# Substitutions in an 89-residue minibinder against a YhcH/YjgK/YiaL family protein

The binder covers a largely greasy, aromatic sheet surface on a YhcH/YjgK/YiaL family protein from Streptococcus. Target residues F72, F75, Y96 and F98 offer rings, and L25, I29, L65, I74, I100 and I102 offer aliphatic side chains. Polar groups sit among them, notably H70, E79, R94 and D103.

Target sequence: KQFILFLINQVENNQFEHHKNYADLHLLIEGHEYSSYGSRIKDEAVAFDEATDIGFVHCHEHYPLLLGYHNFAIFFPGEPHQPNGYASMEEKVRKYLFKILID

Starting binder: MSKKSPKLLVSSLDDEKREKVLELLEELEENPENAAEILAEILKVLLGVDFEKKKDDGKEKEYVGQFGNLTLILRQKDGSSDVTIEVIQ

In the starting design, binder strands pair with the target backbone at F72 and I74 and at L101 and D103, while two helices lay leucines over the sheet. Every structure here is a model, and every binding outcome is computed from such models, not measured. Each mutant is compared with the template, the best design so far, which changes only when a mutant is predicted to bind better.

## 1. P6D/L13T

Next to the template, the P6D/L13T mutant is predicted to bind the target far worse, so the template stands. In the template, loop residue P6 lies against target F76, and L13 forms a backbone hydrogen bond with H70. The mutant's placement is too uncertain to read new contacts. A charged aspartate probably suits the ring of F76 poorly, but the share of each substitution is unknown.

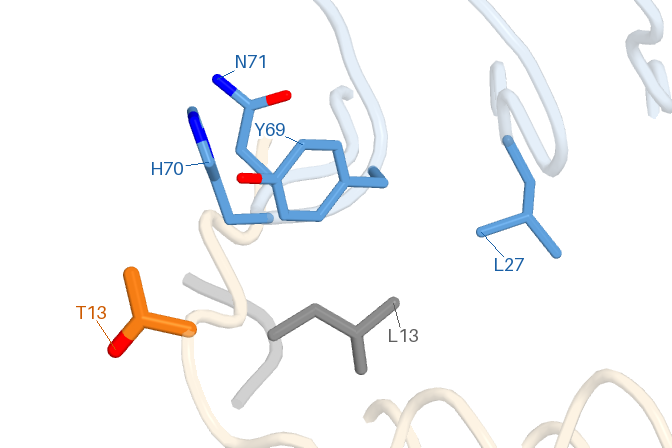
L13T laid onto the template's pose, with target residues L27, Y69, H70 and N71 in blue, the old side chain in gray and the new one in orange. Only one of the repeated predictions is pictured each time, with dashes for its possible hydrogen bonds; only those that persist from model to model count as bonds in the text.

## 2. L25W

The consequence of L25W is weakened binding, by prediction, and the template is kept. L25, on the first helix, rests against target Y96. No dependable placement emerges for W25, so its contacts remain unknown. Tryptophan is also nonpolar, so its much larger size is the likelier problem.

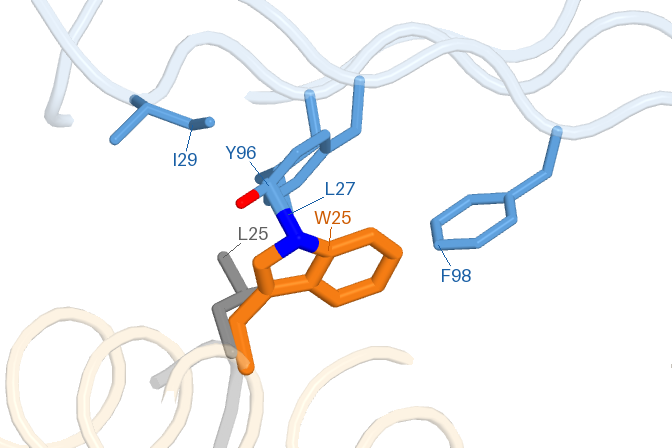
L25W, with target residues L27, I29, Y96 and F98.

## 3. S11A/L25E

Probably, S11A/L25E leaves the binder binding the target less tightly, and the template is unchanged. S11, on the first strand, pairs with the backbone of F72 and touches its side chain; L25 covers Y96. The model gives no trustworthy contacts for either new residue. Glutamate puts a charge where leucine met an aromatic ring, a plausible cost, though S11A may contribute.

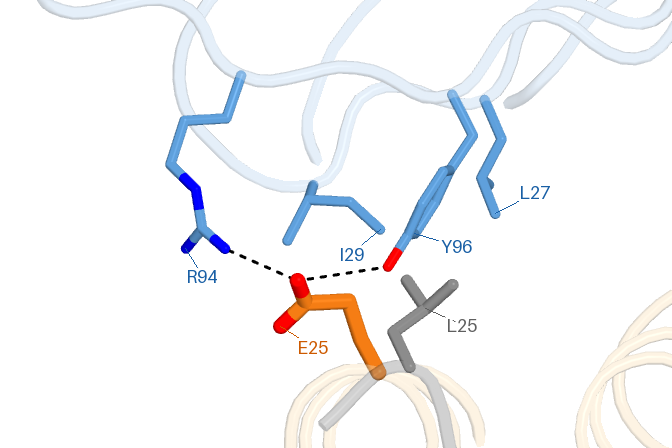
L25E, with target residues L27, I29, R94 and Y96.

## 4. P6N/L46H

Next to the template, the P6N/L46H mutant is predicted to bind the target far worse, and it is not carried forward. P6 meets F76, while L46, on the second helix, meets F72. Where N6 and H46 would settle cannot be said with confidence. Both substitutions bring polar groups to nonpolar contacts, which may explain the loss, but the pair cannot be separated.

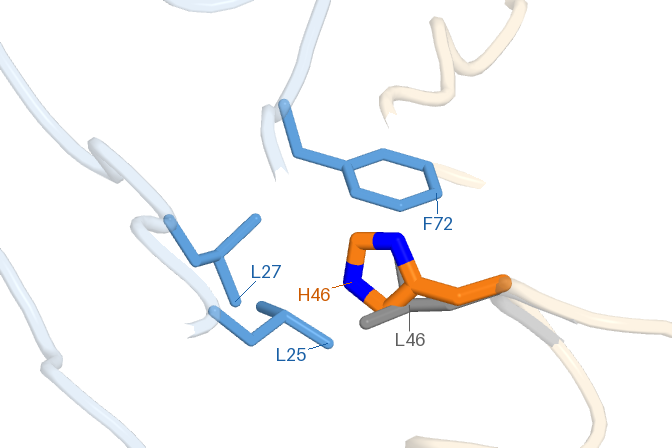
L46H laid onto the template's pose, with target residues L25, L27 and F72.

## 5. L8M/E86D

The consequence of L8M/E86D is weakened binding, again a prediction, and the template remains. L8 nestles among Y37, L65 and F75 and makes a backbone hydrogen bond to E79. E86, on the last strand, lies along L101 and D103, with its negative charge near that of D103. The mutant's interface is not reliably resolved. Both substitutions are chemically mild, and the known contacts do not show which one hurts.

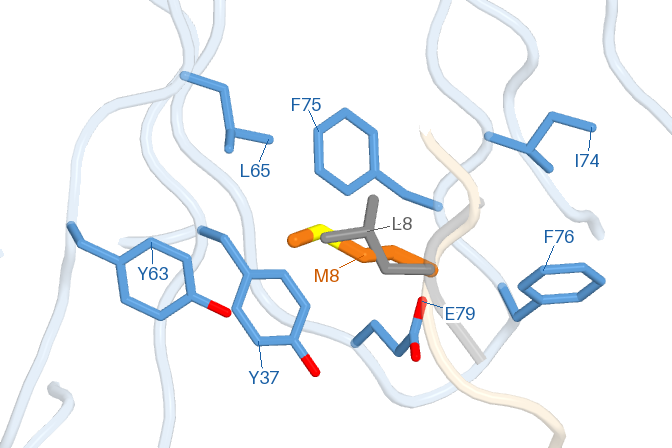
L8M, with target residues Y37, Y63, L65, I74, F75, F76 and E79.

## 6. V10I/V83F

Probably, V10I/V83F leaves the binder binding the target far more tightly; this mutant becomes the template. V10 only grazes the target around L65 and F72, and loop residue V83 has no lasting contact. In the mutant, I10 rests on L65 and F83 on F98. Binder residues L28 and I85 also reach F98, and L9 reaches F72. The added nonpolar contact is a likely reason, though the two substitutions are not separated here.

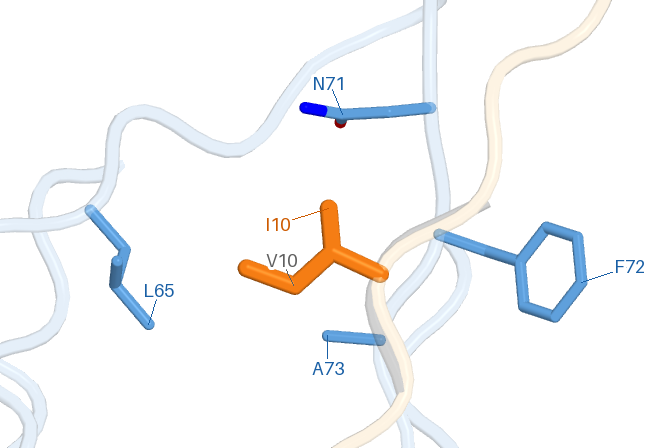
V10I, with target residues L65, N71, F72 and A73.

## 7. P6I

Next to the template, the P6I mutant is predicted to bind the target far worse, so the template is retained. P6 lies against F76, and I6 still does. The visible loss is elsewhere: L9 no longer touches F72. That may contribute, but the contacts do not account for so large a drop.

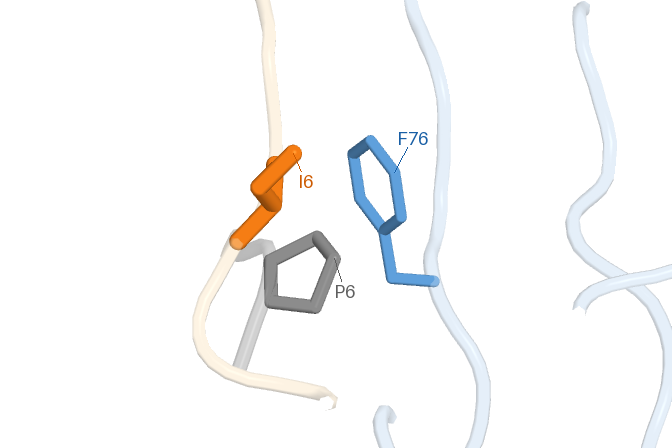
P6I, with target residue F76.

## 8. S11G

The consequence of S11G is strengthened binding, as modelled, and the mutant becomes the template. S11 pairs with the backbone of F72 and sets its small side chain against the ring. G11 keeps the backbone pairing and gives up the side-chain contact. Nearby, I10 moves from L65 to A73, D15 hydrogen-bonds to H70, and the R18 side chain bonds to the backbone of Y69. The polar serine side chain probably contributed little against F72.

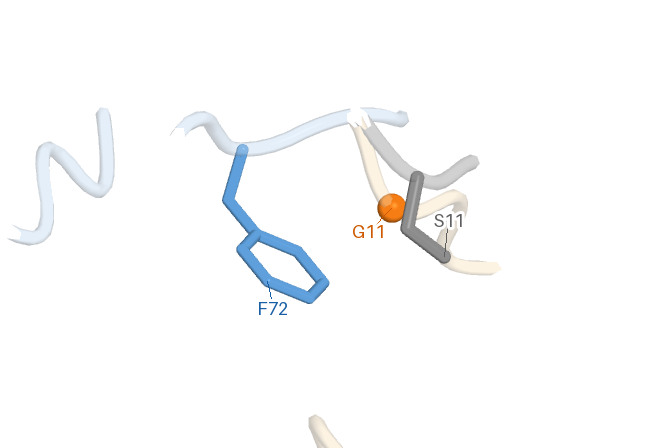
S11G, with target residue F72.

## 9. L9I

Probably, L9I leaves the binder binding the target far less tightly, and the template stays. L9, on the first strand, touches F72 and I74 and pairs with the backbone of I74. I9 keeps the pairing and the I74 contact but exchanges F72 for F76. Both side chains are nonpolar and similar in size, so this exchange does not clearly explain the scale of the loss.

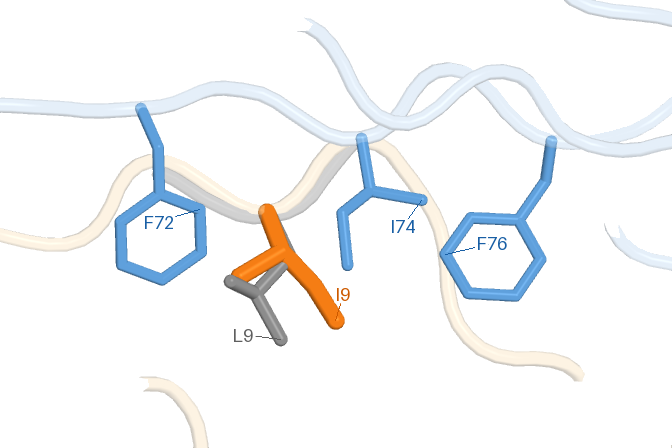
L9I, with target residues F72, I74 and F76.

## 10. L25N

Next to the template, the L25N mutant is predicted to bind the target far worse, and it is set aside. L25 now covers both Y96 and F98. The model does not place N25 firmly enough to list its contacts. Asparagine's polar side chain is probably a poor substitute for leucine beside two aromatic rings.

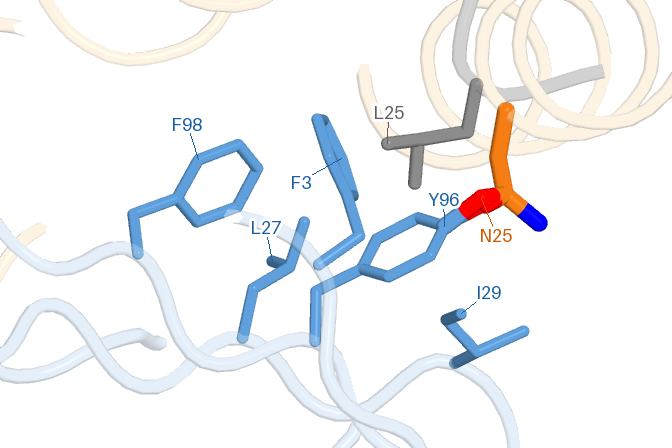
L25N, with target residues F3, L27, I29, Y96 and F98.

## 11. P6L/V87I

The consequence of P6L/V87I is strengthened binding, according to the prediction, and the mutant becomes the template. P6 touches F76; L6 keeps that contact and adds I102. V87, on the last strand, lies on I100 and I102 and pairs with the backbone of L101 and D103, all of which I87 preserves. Larger nonpolar side chains plausibly help here, but the gain belongs to the pair.

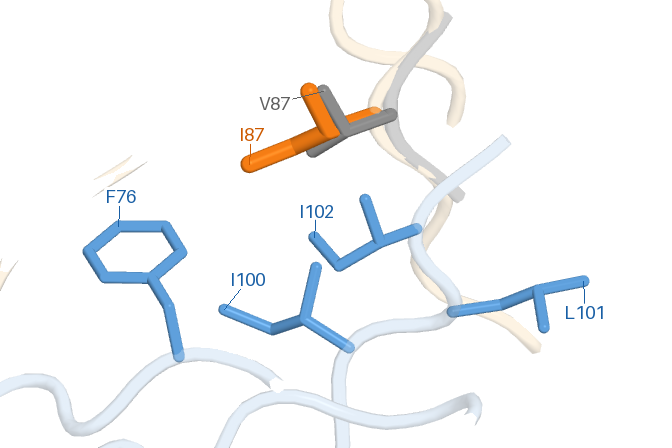
V87I, with target residues F76, I100, L101 and I102.

## 12. S2N/L9I

Probably, S2N/L9I leaves the binder binding the target about as tightly, and the template is kept. Neither S2 nor N2 holds a lasting contact. I9 retains its backbone pairing and contact with I74, again trading F72 for F76, while L25 loses F98. The contacts do not explain why these changes cost so little here.

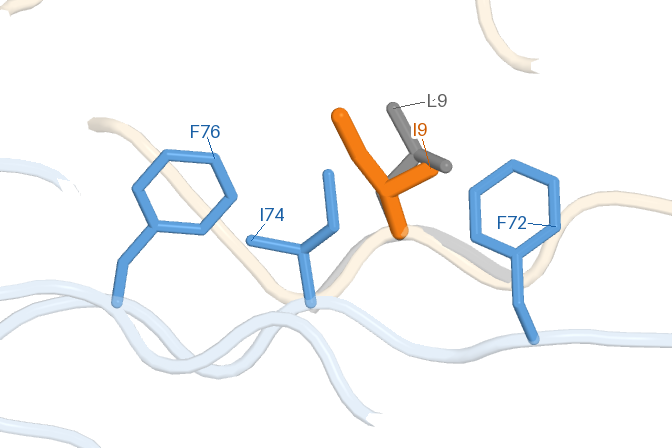
L9I, with target residues F72, I74 and F76.

## 13. L9I/E86Q

Next to the template, the L9I/E86Q mutant is predicted to bind the target about equally well, and the template does not change. I9 makes the same exchange of F72 for F76. E86 lies along L101 and D103; Q86 does too, and adds a hydrogen bond to D103. Removing a negative charge beside D103 could help, but any benefit is hidden within the combined result.

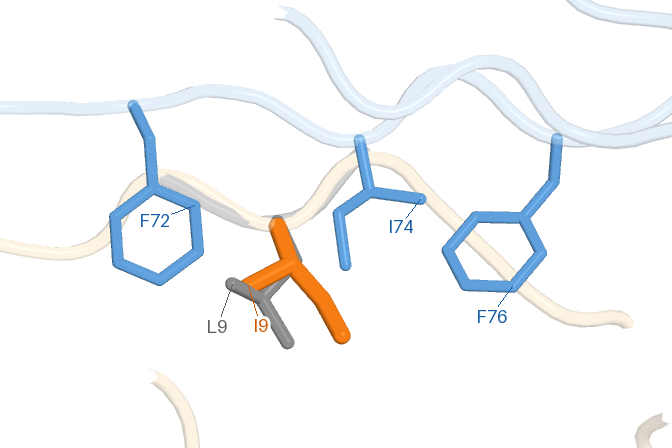
L9I, with target residues F72, I74 and F76.

## 14. F83V

The consequence of F83V is binding predicted to be far weaker, and the template remains. F83 covers Q2, F3 and F98. V83 has no lasting contact with the target, and L25 also loses F98. The smaller side chain probably cannot replace the phenylalanine's nonpolar coverage.

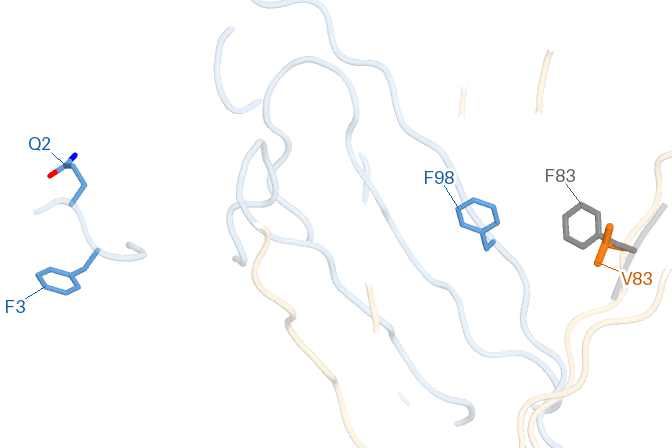
F83V, with target residues Q2, F3 and F98.

## 15. I88T

Probably, I88T leaves the binder binding the target about as tightly, and the template is retained. I88, on the last strand, has no lasting target contact, whereas T88 touches D103. Since I88 contributes no direct contact, its replacement may simply matter little.

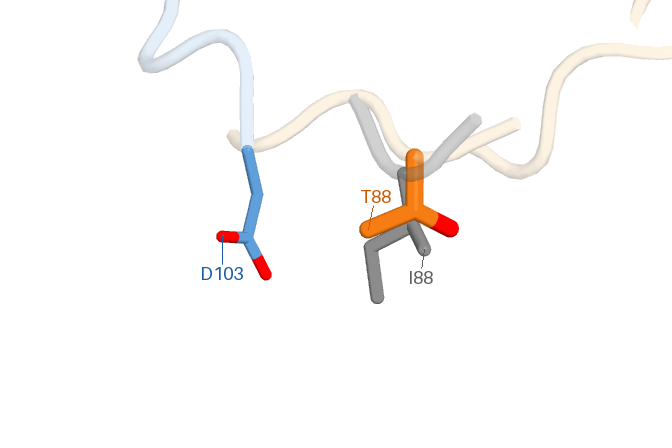
I88T, with target residue D103.

## 16. L39Q/F83N

Next to the template, the L39Q/F83N mutant is predicted to bind the target about equally well, so it is not adopted. L39, on the second helix, touches F98, and F83 covers Q2, F3 and F98. Q39 loses its contact, while N83 pairs with the backbone of K99. The whole binder shifts: I42 reaches F98, L43 reaches I100 and L9 reaches F76, but L6 loses I102 and D15 loses H70. The new contacts may offset the old ones.

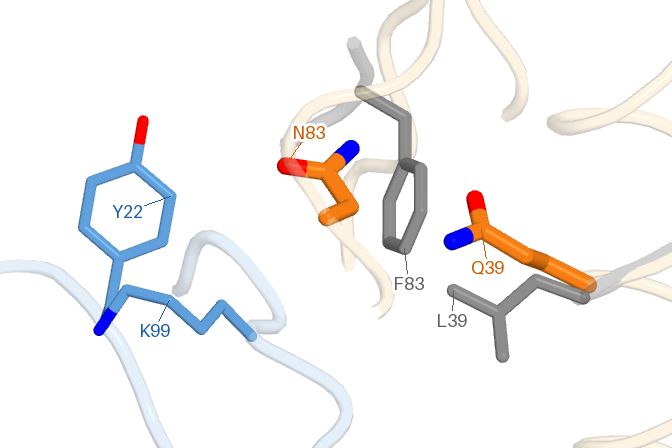
F83N and L39Q, with the old binder laid onto the new pose and target residues Y22 and K99.

## 17. L22F/L46F

The consequence of L22F/L46F is binding predicted to be far weaker, and the template stands. L22 rests on I29, and L46 on L25, L27 and F72. The mutant's contacts cannot be read with confidence. Phenylalanine remains nonpolar, so its greater bulk is a possible cause, at one position or both.

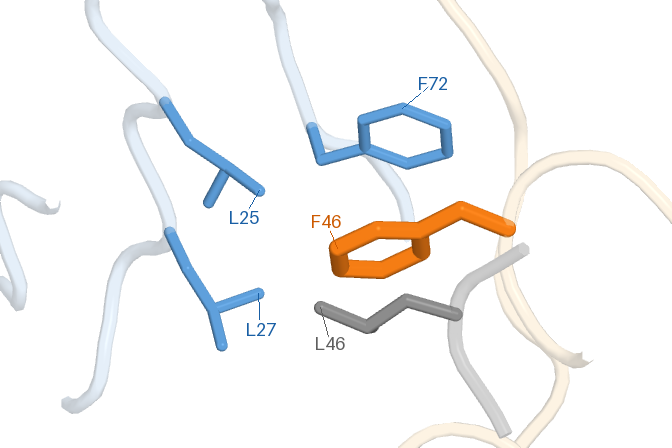
L46F, with target residues L25, L27 and F72.

## 18. L25A

Probably, L25A leaves the binder binding the target about as tightly, and the template is unchanged. L25 covers Y96 and F98. A25 keeps Y96, gives up F98, touches I29 and makes a backbone hydrogen bond to Y96. E29 also forms a salt bridge with R94. These gains may compensate for the smaller side chain.

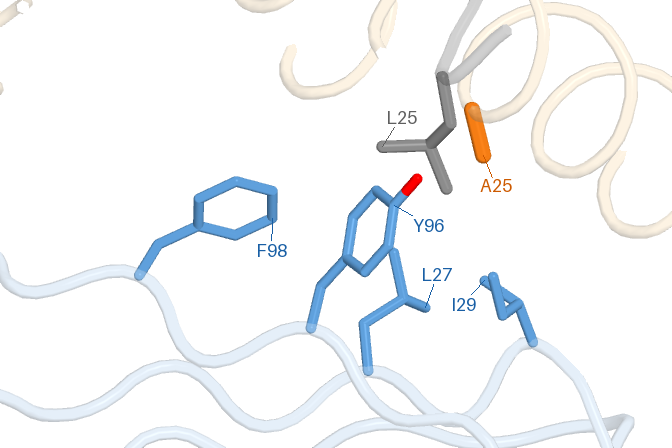
L25A, with target residues L27, I29, Y96 and F98.

## The final design

The best design is the template set by P6L/V87I, which also carries V10I, S11G and V83F. It is predicted to bind far better than the starting binder.

Final binder: MSKKSLKLLIGSLDDEKREKVLELLEELEENPENAAEILAEILKVLLGVDFEKKKDDGKEKEYVGQFGNLTLILRQKDGSSDFTIEIIQ

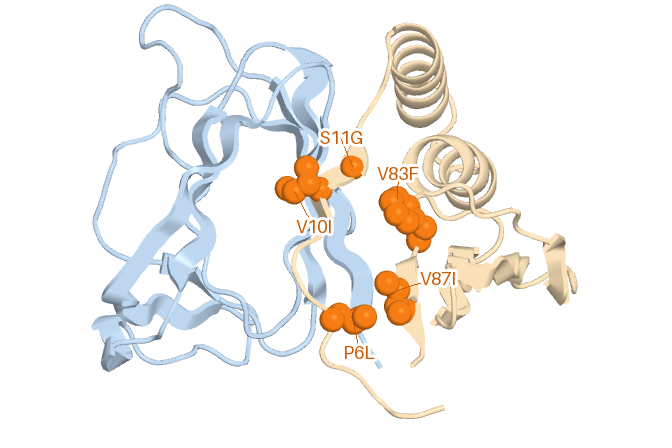
The whole final complex, with the target in pale blue, the binder in pale orange and the side chains that differ from the start as orange spheres.

## What this target wants from a binder

The predictions favor broad nonpolar coverage of the sheet, joined to strand pairing at both edges of the interface. Phenylalanine at binder position 83 has the clearest support: reverting it to valine is costly, although asparagine is tolerated alongside L39Q in a shifted pose. Position 11 favors glycine over serine, with backbone pairing to F72 retained.

At position 6, leucine suits F76 and I102 in combination with I87, while isoleucine fails in an earlier template. Aspartate and asparagine there appear only in losing pairs. Position 10 accepts isoleucine, but its separate contribution is unknown. Position 9 favors leucine in one template and tolerates isoleucine in later combinations.

Position 25 accepts leucine or alanine; tryptophan and asparagine are predicted to weaken binding, as is glutamate when paired with S11A. Leucines at 22 and 46 remain the safer choice against I29 and F72, since their joint replacement by phenylalanine is costly. Near D103, position 86 tolerates glutamine alongside L9I, and position 88 tolerates threonine. Overall, the predictions advise against placing polar or oversized side chains over the aromatic surface without compensating contacts.